The starting design was a 114-residue nanobody modelled against a cysteine hydrolase from a Tissierellia bacterium.

Target sequence: MLFAIDLQNDYFDPKGKFYIPSAEGIKKRLVDRLQRAVDTGEIIAYTKNIYPEDEYRERSAEVIQWAEDIYPAFKALLRQAEKFEKIHYGIAPEEALKFRTKFEHRKADYESIEFIGVETNVCVLSNVIIVQNIFPDSGLKISPERTAASDPELHRQAINTLAGLKVEVLTHES

Starting design: QVQLVESGGGLVQVGGSLRLSCVVSGSISYLRAMGWYRQAPGKRREMVADINVQGNTDYAGSVKGRFTISRDNAKKTSYLQMNNVKPEDTGVYYCRLEGPFSYWGQGTQVTVSS

Predicted structure:
């Protein structure tokens, strides 16, 4: 399984409020990894951060809708993927139960789970830990080359923390 | 430790101009959006302007065309140029470093007098 975290306009488009400049350097690697999952029939799931109503008061509804939308380069590749919406860093207990119920029936669907997306030390870190509790026997994987954060030091610290939690750190990915 | 320090507030006449500055210090990356917010007595804090790391800006309708936000990433500083000020622009102005956790300055008073 490939679990993509928050591949949205607000983080990936230079006009996004929360644009992550280091996410620019991972876009092609994300497209290539998603395309490989589609081509091989690997299950894809993804999160989508949804802004609460009080965030709406600071930005127009049109801007919020665009900000929440999947960045165009990824949109077609996620067309058949399972969506998990969230308003916090990690998916809520209801979405976590949905995740378990959706994927628990086939060991091949959850025996290996790779996490990609943004931000490494925030939403990526949070959802890795949540999924580890859902499927404690899964081989969880993360690639420094397919994740990004606005703070490069926190990116490294999050990768190191996850390595200490039995998450495999992938290297030399192309 | 992240600290935000606003400066440049004070008394300004209606129709006048004032420039606010916000310097960010500490061990956090400045590769984040920055914003200016204001609070008048008895009112809620409201967004005035924000600017992302690429220099893309957004403004409240009440200040559009009069105020300009800018940033200098080398100096870790955000600026709010306030032109043609009105009495309703009176309040405490706060800068904000946006992100998963927001950081706020202590504020600087702006008073528009006739």
């Amino acid at each position: 399984m490939l679990f993509a975290i928050d591949l949205q306009n607000d983080y990936f488009d230079p006009k996004g409020k929360f644009y992550i400049p280091s996410a620019e350097g991972i876009k092609k690697r994300l497209v290539d990894r998603l395309q490989r999952a589609v081509d091989t029939g690997e299950i894809i799931a993804y999160t989508k951060n949804i802004y609460p109503e009080d965030e709406y008061r600071e930005r127009s509804a049109e801007v919020i809708q665009w900000a929440e939308d999947i960045y165009p380069a990824f949109k077609a590749l996620l067309r058949q993927a399972e969506k998990f919406e969230k308003i916090h860093y990690g998916i809520a207990p209801e979405e976590a139960l949905k995740f378990r119920t959706k994927f628990e029936h086939r060991k091949a669907d959850y025996e290996s789970i790779e996490f990609i997306g943004v931000e490494t030390n925030v939403c990526v870190l949070s959802n890795v830990i949540i999924v580890q509790n859902i499927f404690p026997d899964s081989g969880l994987k993360i690639s420094p080359e397919r994740t990004a954060a606005s703070d490069p030091e926190l990116h490294r610290q999050a990768i190191n923390t996850l390595a200490g939690l039995k998450v495999e750190v992938l290297t030399h990915e192309s | 430790q992240v600290q935000l320090v606003e400066s440049g507030g004070g008394l300004v006449q209606v129709g006048g101009s004032l420039r606010l500055s916000c310097v960010v210090s500490g061990s956090i990356s400045y590769l984040r959006a920055m914003g200016w917010y204001r609070q008048a007595p008895g009112k809620r804090r409201e967004m005035v302007a924000d600017i992302n790391v690429q220099g893309n800006t957004d403004y409240a309708g009440s200040v559009k065309g009069r105020f300009t936000i800018s940033r200098d990433n080398a100096k870790k500083t955000s600026y709010l140029q306030m032109n043609n000020v009105k009495p309703e622009d009176t309040g405490v102005y706060y800068c904000r470093l946006e992100g998963p956790f927001s950081y706020w300055g202590q504020g600087t008073q702006v008073t528009v007098s006739s």

Residues are numbered sequentially along each chain, not by an antibody scheme. All structures and binding changes here were computed, and none was confirmed by measurement.

The binder sat mainly against a target loop running from Pro14 to Tyr19. Its Ala33, Asp50, Asn52 and Glu98 gathered around the target's Lys17, while Val53, Gln54 and Asn56 of CDR2 lay along the loop and nearby Pro21. From CDR1, Ser29 reached the target's Ser150 and Asp151, and the tip of CDR3 rested on the target's Tyr89 and Val122.

## Trial 1: position 33

We begin with valine in place of Ala33, a CDR1 residue that lay against the target's Lys17. The prediction was that this may render the binder more potent than the starting design, and it became the best design so far.

Valine kept Lys17 and also reached the target's Phe18, so its extra methyl groups probably filled a small hydrophobic gap. Contacts shifted elsewhere too, with the binder's Tyr30 and Arg32 joining the interface.

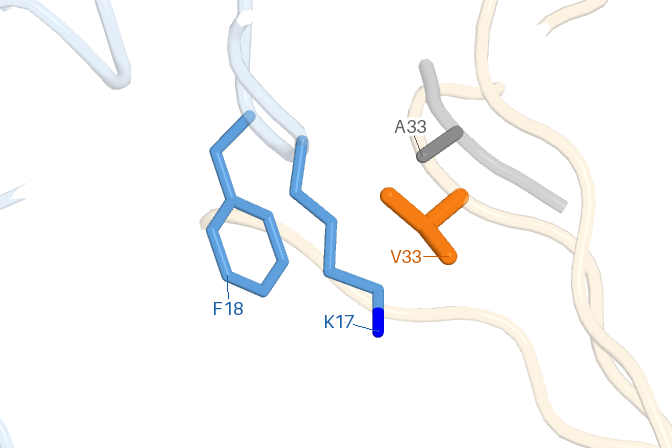
Valine in place of Ala33 beside Lys17 and Phe18, with the old side chain gray, the new one orange and target residues blue. In every panel, a dashed line is a polar contact in that particular model; the text goes by what most predictions agree on, which may be fewer bonds.

## Trial 2: positions 56 and 58

Next came glutamine in place of Asn56 and glycine in place of Asp58, both in CDR2. In the best design so far, Asn56 hydrogen-bonded to the target's Pro14 backbone and Asp58 formed a salt bridge with its Lys17. Under these replacements, predicted affinity fell sharply.

No reliable binding arrangement emerged. Glutamine may have been too long for the hydrogen bond, and glycine could not form the salt bridge, but their effects could not be separated.

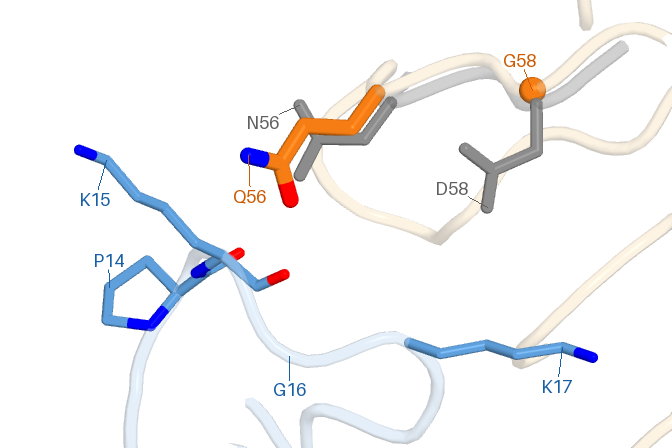
Glutamine in place of Asn56 and glycine in place of Asp58, with the target's Pro14 to Lys17.

## Trial 3: position 56

This trial put aspartate in place of Asn56, the hydrogen-bond partner of the target's Pro14 backbone. For binding, the computed verdict was strongly unfavorable.

The complex could not be modelled with confidence. Aspartate has nearly the shape of asparagine, so the likely trouble was a negative charge facing a backbone carbonyl.

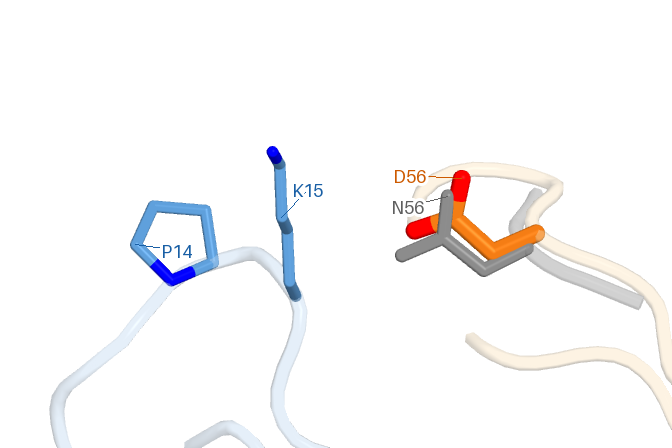
Aspartate in place of Asn56, laid onto the earlier design's pose, near the target's Pro14 and Lys15.

## Trial 4: positions 56 and 99

Here we had glycine in place of Asn56, by the target's Pro14, and lysine in place of Gly99, a CDR3 residue that only grazed the target's Phe18. The modelling suggested that the pair may render the binder far less potent than the best design so far.

The binder's placement became uncertain. Emptying one site or crowding the other could each have been responsible.

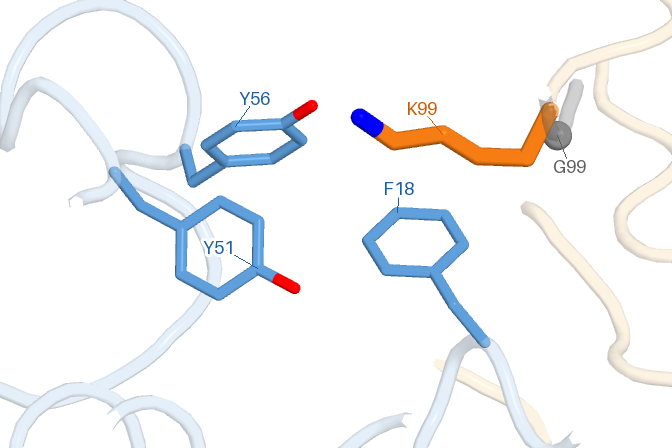
Lysine in place of Gly99, with the target's Phe18, Tyr51 and Tyr56.

## Trial 5: position 54

Then came valine in place of Gln54, which lay in CDR2 against the target's Pro14 and Tyr19. Under this replacement, predicted affinity moved upward, and the valine was carried forward.

It touched the same two rings, which presumably suited a compact hydrocarbon better than a flexible amide. Nearby, the binder's Asn52 regained a hydrogen bond to Pro14, and its Glu98 took over from Asp58 in a salt bridge with Lys17.

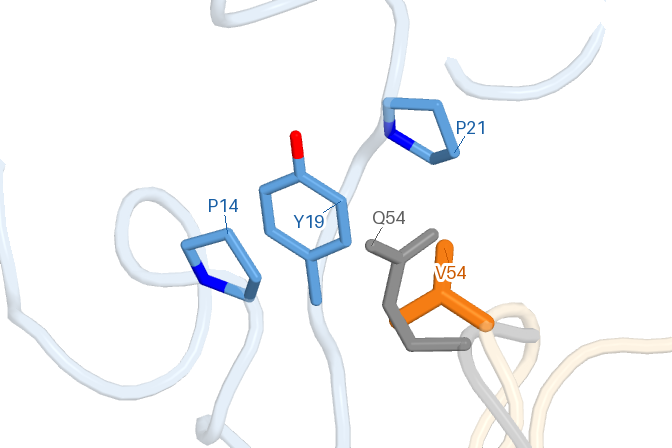
Valine in place of Gln54, with the target's Pro14, Tyr19 and Pro21.

## Trial 6: positions 33 and 50

This trial combined glutamine in place of Val33 with serine in place of Asp50. Val33 had touched the target's Lys17 and Phe18, and Asp50, in CDR2, had formed a salt bridge with Lys17. The computed effect on binding was highly unfavorable.

Glutamine kept only Lys17, serine found no lasting partner, and the binder's Arg96 now lay near the like-charged lysine. Lost packing and poorer charge balance may both have contributed.

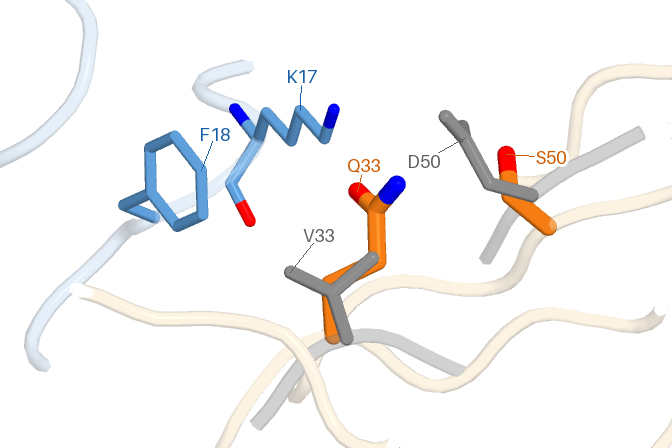
Glutamine in place of Val33 and serine in place of Asp50, beside the target's Lys17 and Phe18.

## Trial 7: position 52

Now consider glycine in place of Asn52. This CDR2 asparagine hydrogen-bonded to the target's backbone at Pro14 and Gly16 and leaned on Lys17. By prediction, the replacement may render the binder much less potent than the best design so far.

No dependable pose was found. Without the amide, CDR2 probably lost its hold on the target loop.

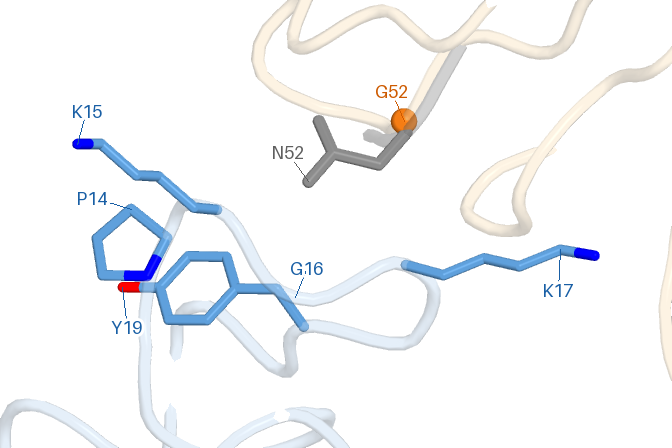
Glycine in place of Asn52, laid onto the earlier design's pose, with the target's Pro14 to Lys17 and Tyr19.

## Trial 8: position 100

In CDR3 came tyrosine in place of Pro100, which touched the target's Val122 and made a backbone hydrogen bond to its Tyr89. Under this replacement, modelled affinity rose, giving a new best design so far.

The tyrosine lay against the target's Val122, Asp151 and Leu154, and hydrogen-bonded to Glu119 and the Asp151 backbone. A ring with a polar tip seemed well matched to this partly hydrophobic, partly acidic patch.

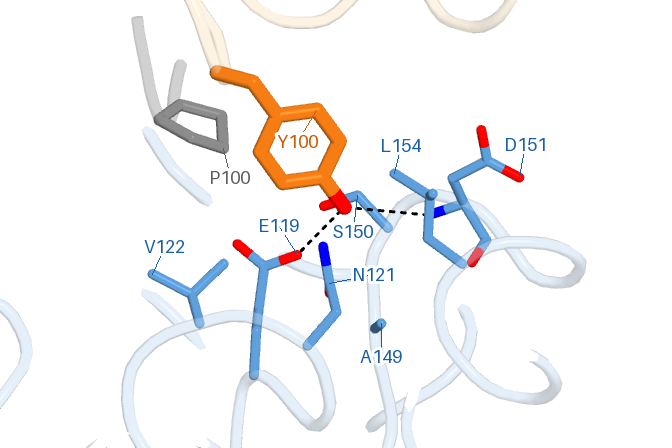
Tyrosine in place of Pro100, among the target's Glu119, Asn121, Val122, Ala149 to Asp151 and Leu154.

## Trial 9: position 58

Next was asparagine in place of Asp58, which by then only brushed the target's Arg59. The prediction showed essentially no effect on binding, and the replacement was not kept.

Asparagine made no steady contact, suggesting that the charge here had been contributing little.

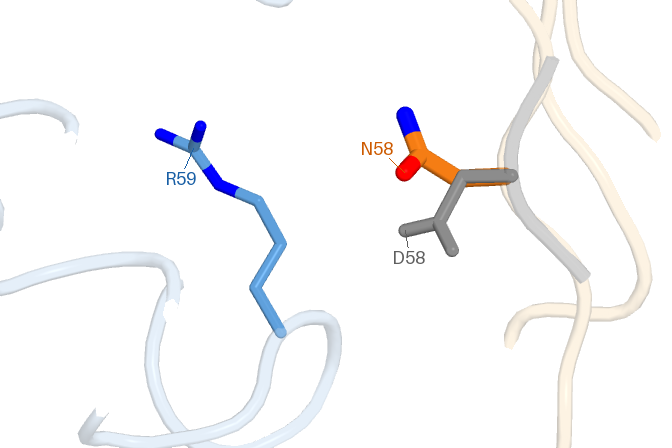
Asparagine in place of Asp58, near the target's Arg59.

## Trial 10: position 52

This trial put serine in place of Asn52, which still bonded to the target's Pro14 and Gly16 backbone and touched Lys17. The calculation indicated that it may render the binder far less potent than the best design so far.

Serine made neither hydrogen bond and scarcely reached Lys17, while the binder's Val54 lost Pro14. A short hydroxyl apparently could not span what the amide had.

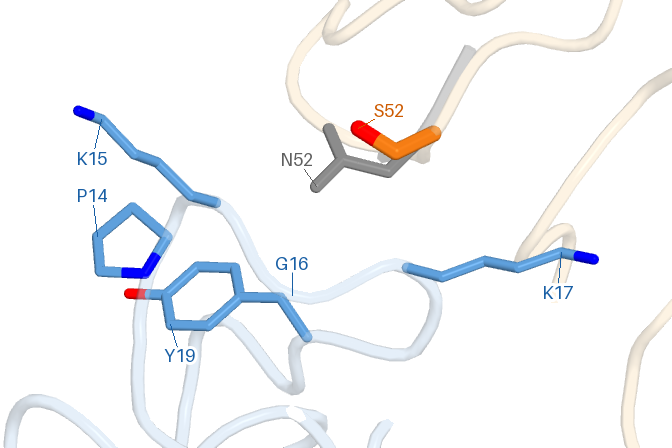
Serine in place of Asn52, with the target's Pro14 to Lys17 and Tyr19.

## Trial 11: position 98

Then came glutamine in place of Glu98. This CDR3 glutamate formed a salt bridge with the target's Lys17 and touched Phe18, but also sat near the target's negative Glu58. Under the replacement, predicted affinity hardly moved, and glutamate stayed.

Glutamine retained only the Phe18 contact. Giving up an attraction and a repulsion together may have roughly balanced out.

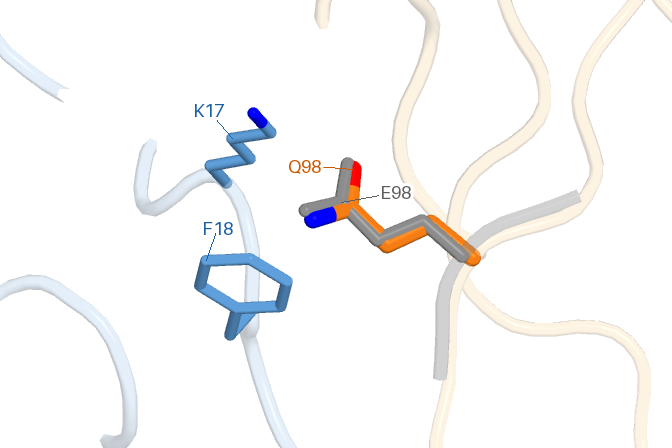
Glutamine in place of Glu98, beside the target's Lys17 and Phe18.

## Trial 12: positions 32 and 56

Here we had glycine in place of Arg32 and tyrosine in place of Asn56. From CDR1, Arg32 touched the target's Phe18, hydrogen-bonded to its backbone and to Ser150, and formed a salt bridge with Glu119. Asn56 bonded to the target's Pro14 backbone and touched Lys15. The computed verdict on binding was favorable, and both replacements were carried forward.

Glycine made no lasting contact and tyrosine kept only Lys15, so the contacts did not explain the gain. Perhaps the ring covered the lysine better, or removing arginine eased crowding near the binder's Tyr100, but neither replacement was tested alone.

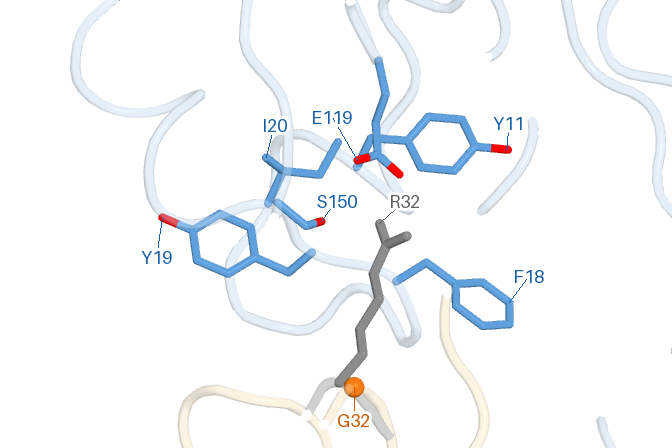
Glycine in place of Arg32, with the target's Tyr11, Phe18, Tyr19, Ile20, Glu119 and Ser150.

## Trial 13: position 29

Also in CDR1 came glycine in place of Ser29, which hydrogen-bonded to the target's Asp151. The prediction left the binder about as potent as the best design so far, and serine was retained.

Glycine only skimmed Asp151. The hydrogen bond was probably worth little, as is common where water can compete.

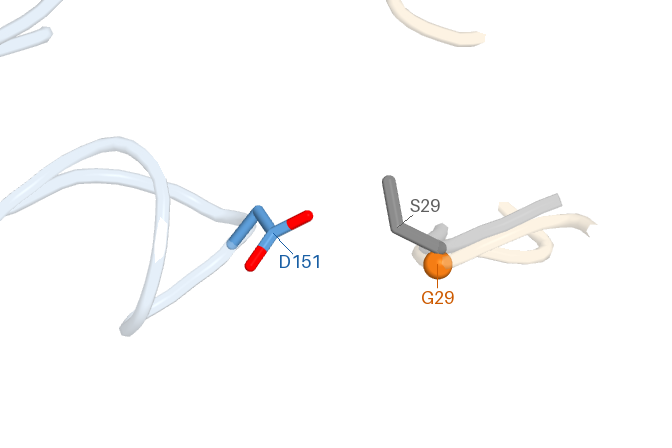
Glycine in place of Ser29, near the target's Asp151.

## Trial 14: position 56

This trial put leucine in place of Tyr56, whose ring lay against the target's Lys15. Under this replacement, predicted affinity dropped steeply.

Leucine still touched Lys15, but the binder's Asn52 lost contact with the target's Lys17, and its Tyr100 with the target's Asn121. A flat ring may have seated the binder in a way that a branched chain could not.

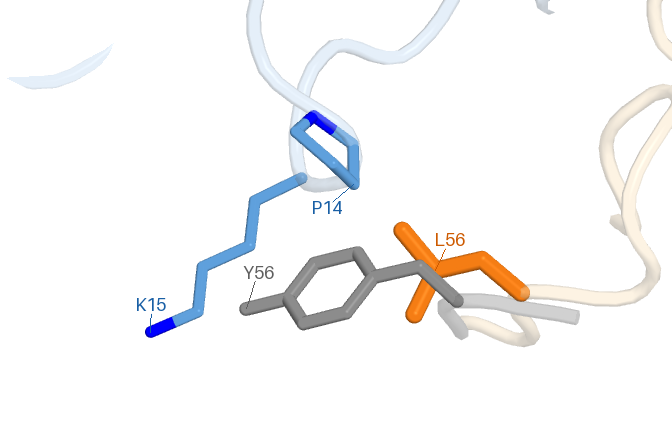
Leucine in place of Tyr56, beside the target's Pro14 and Lys15.

## Trial 15: positions 54 and 100

Next were serine in place of Val54 and phenylalanine in place of Tyr100. Val54 rested on the target's Pro14 and Tyr19. Tyr100 touched the target's Glu119, Asn121, Val122, Asp151 and Leu154, with hydrogen bonds to Glu119 and the backbone of Ser150 and Asp151. The computed effect on binding was unfavorable.

Serine gained a hydrogen bond to the Pro14 backbone but lost Tyr19, and phenylalanine kept only Val122 and Leu154. The missing tyrosine hydroxyl was a plausible cause, though the serine may have shared the cost.

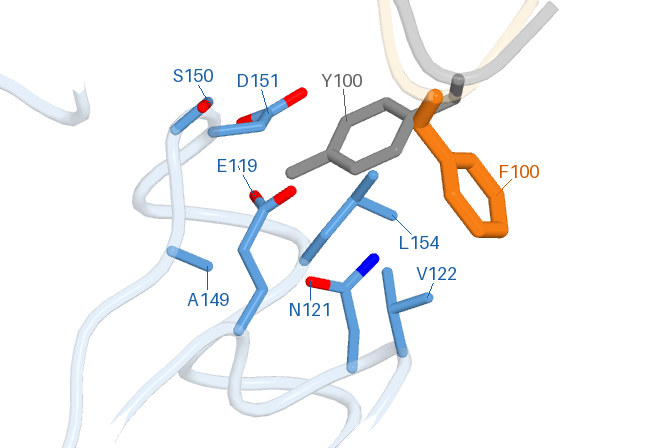
Phenylalanine in place of Tyr100, among the target's Glu119, Asn121, Val122, Ala149 to Asp151 and Leu154.

## Trial 16: position 52

Serine in place of Asn52 came up again, now in the design carrying Gly32 and Tyr56. Asparagine still held the target's Pro14, Gly16 and Lys17. The modelling suggested that serine may render this binder much less potent.

This time no trustworthy complex formed, reinforcing the inference that the amide anchored CDR2.

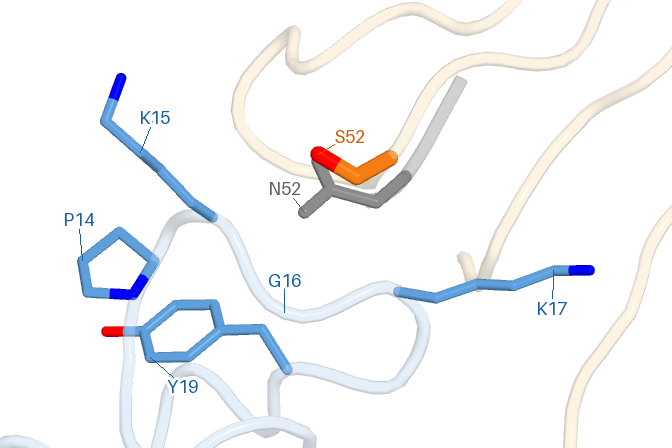
Serine in place of Asn52, alongside the target's Pro14 to Lys17 and Tyr19.

## Trial 17: positions 56 and 100

This trial placed lysine at two sites, in place of Tyr56, against the target's Lys15, and in place of Tyr100, in the patch around the target's Glu119 and Val122. Under the pair, expected affinity fell a long way.

The binder had no well-defined placement. One lysine would have faced another positive charge, and the other lacked a ring for packing, so either could have done the damage.

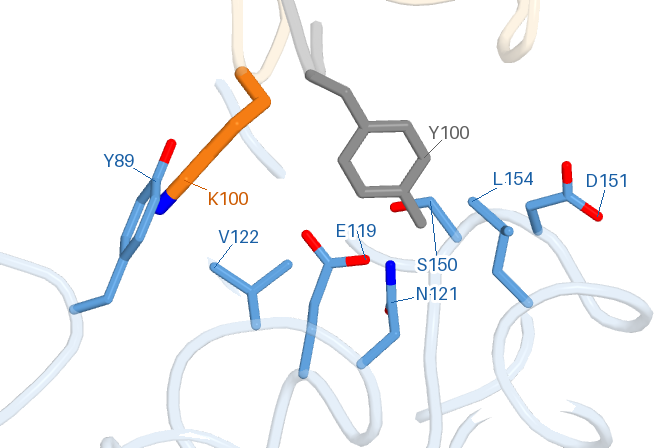
Lysine in place of Tyr100, laid onto the earlier design's pose, with the target's Tyr89, Glu119, Asn121, Val122, Ser150, Asp151 and Leu154.

## Trial 18: positions 58 and 98

Here came glycine in place of Asp58, which just brushed the target's Arg59, and glutamine in place of Glu98. The glutamate paired with the target's Lys17 and touched Phe18, but now sat near both its Glu55 and Glu58. The predicted effect on binding was favorable, and both replacements were kept.

Glycine had no steady partner, and glutamine kept Phe18. Shedding negative charge near the target's glutamates may have helped. Yet neutralizing either position alone had changed little in an earlier design, so neither can be given the credit.

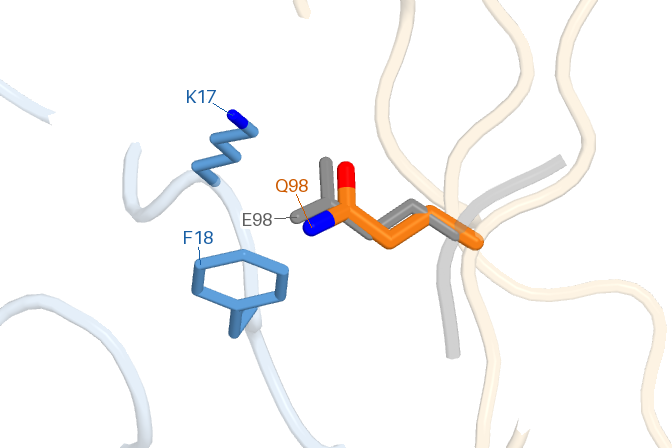
Glutamine in place of Glu98, with the target's Lys17 and Phe18.

## The overall best design

That last variant was the overall best, with a confidently modelled interface and predicted binding far better than at the start. It carried Gly32, Val33, Val54, Tyr56, Gly58, Gln98 and Tyr100.

Final design: QVQLVESGGGLVQVGGSLRLSCVVSGSISYLGVMGWYRQAPGKRREMVADINVVGYTGYAGSVKGRFTISRDNAKKTSYLQMNNVKPEDTGVYYCRLQGYFSYWGQGTQVTVSS

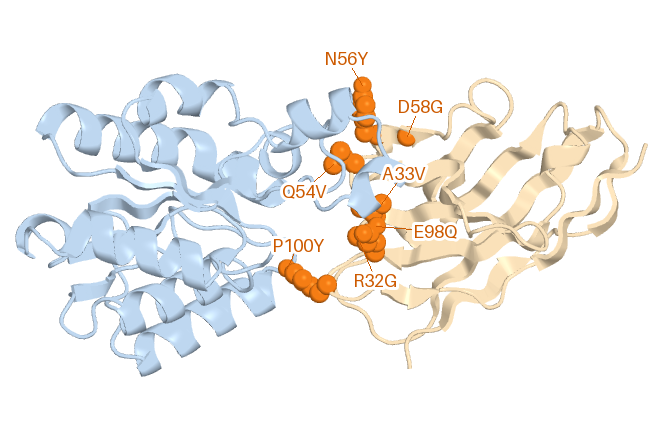
The whole final complex, with the target pale blue, the binder pale orange and side chains that differ from the start as orange spheres.

So what did this target want? Along its Pro14 to Tyr19 loop, the predictions favored asparagine at binder position 52 for backbone hydrogen bonds, compact hydrophobic valines at 33 and 54, and tyrosine at 56 against Lys15. At the patch around the target's Glu119, Val122 and Asp151, they favored tyrosine at 100, offering both a ring and a hydroxyl.

The best model also kept the binder's Asp50 paired with the target's Lys17, and met the target's Glu58 with binder Tyr37, Met47 and Arg96, though none of these was tested alone. Binder positions 29, 58 and 98 tolerated losing a hydrogen bond or a charge, and 32 accepted glycine alongside Tyr56.

The predictions argued against shortening Asn52 or putting aspartate or leucine at 56. With less certainty, because these came in pairs, they also disfavored polar residues at 33 and 54, losing the acid at 50, lysine at 56, 99 or 100, and removing the hydroxyl from Tyr100.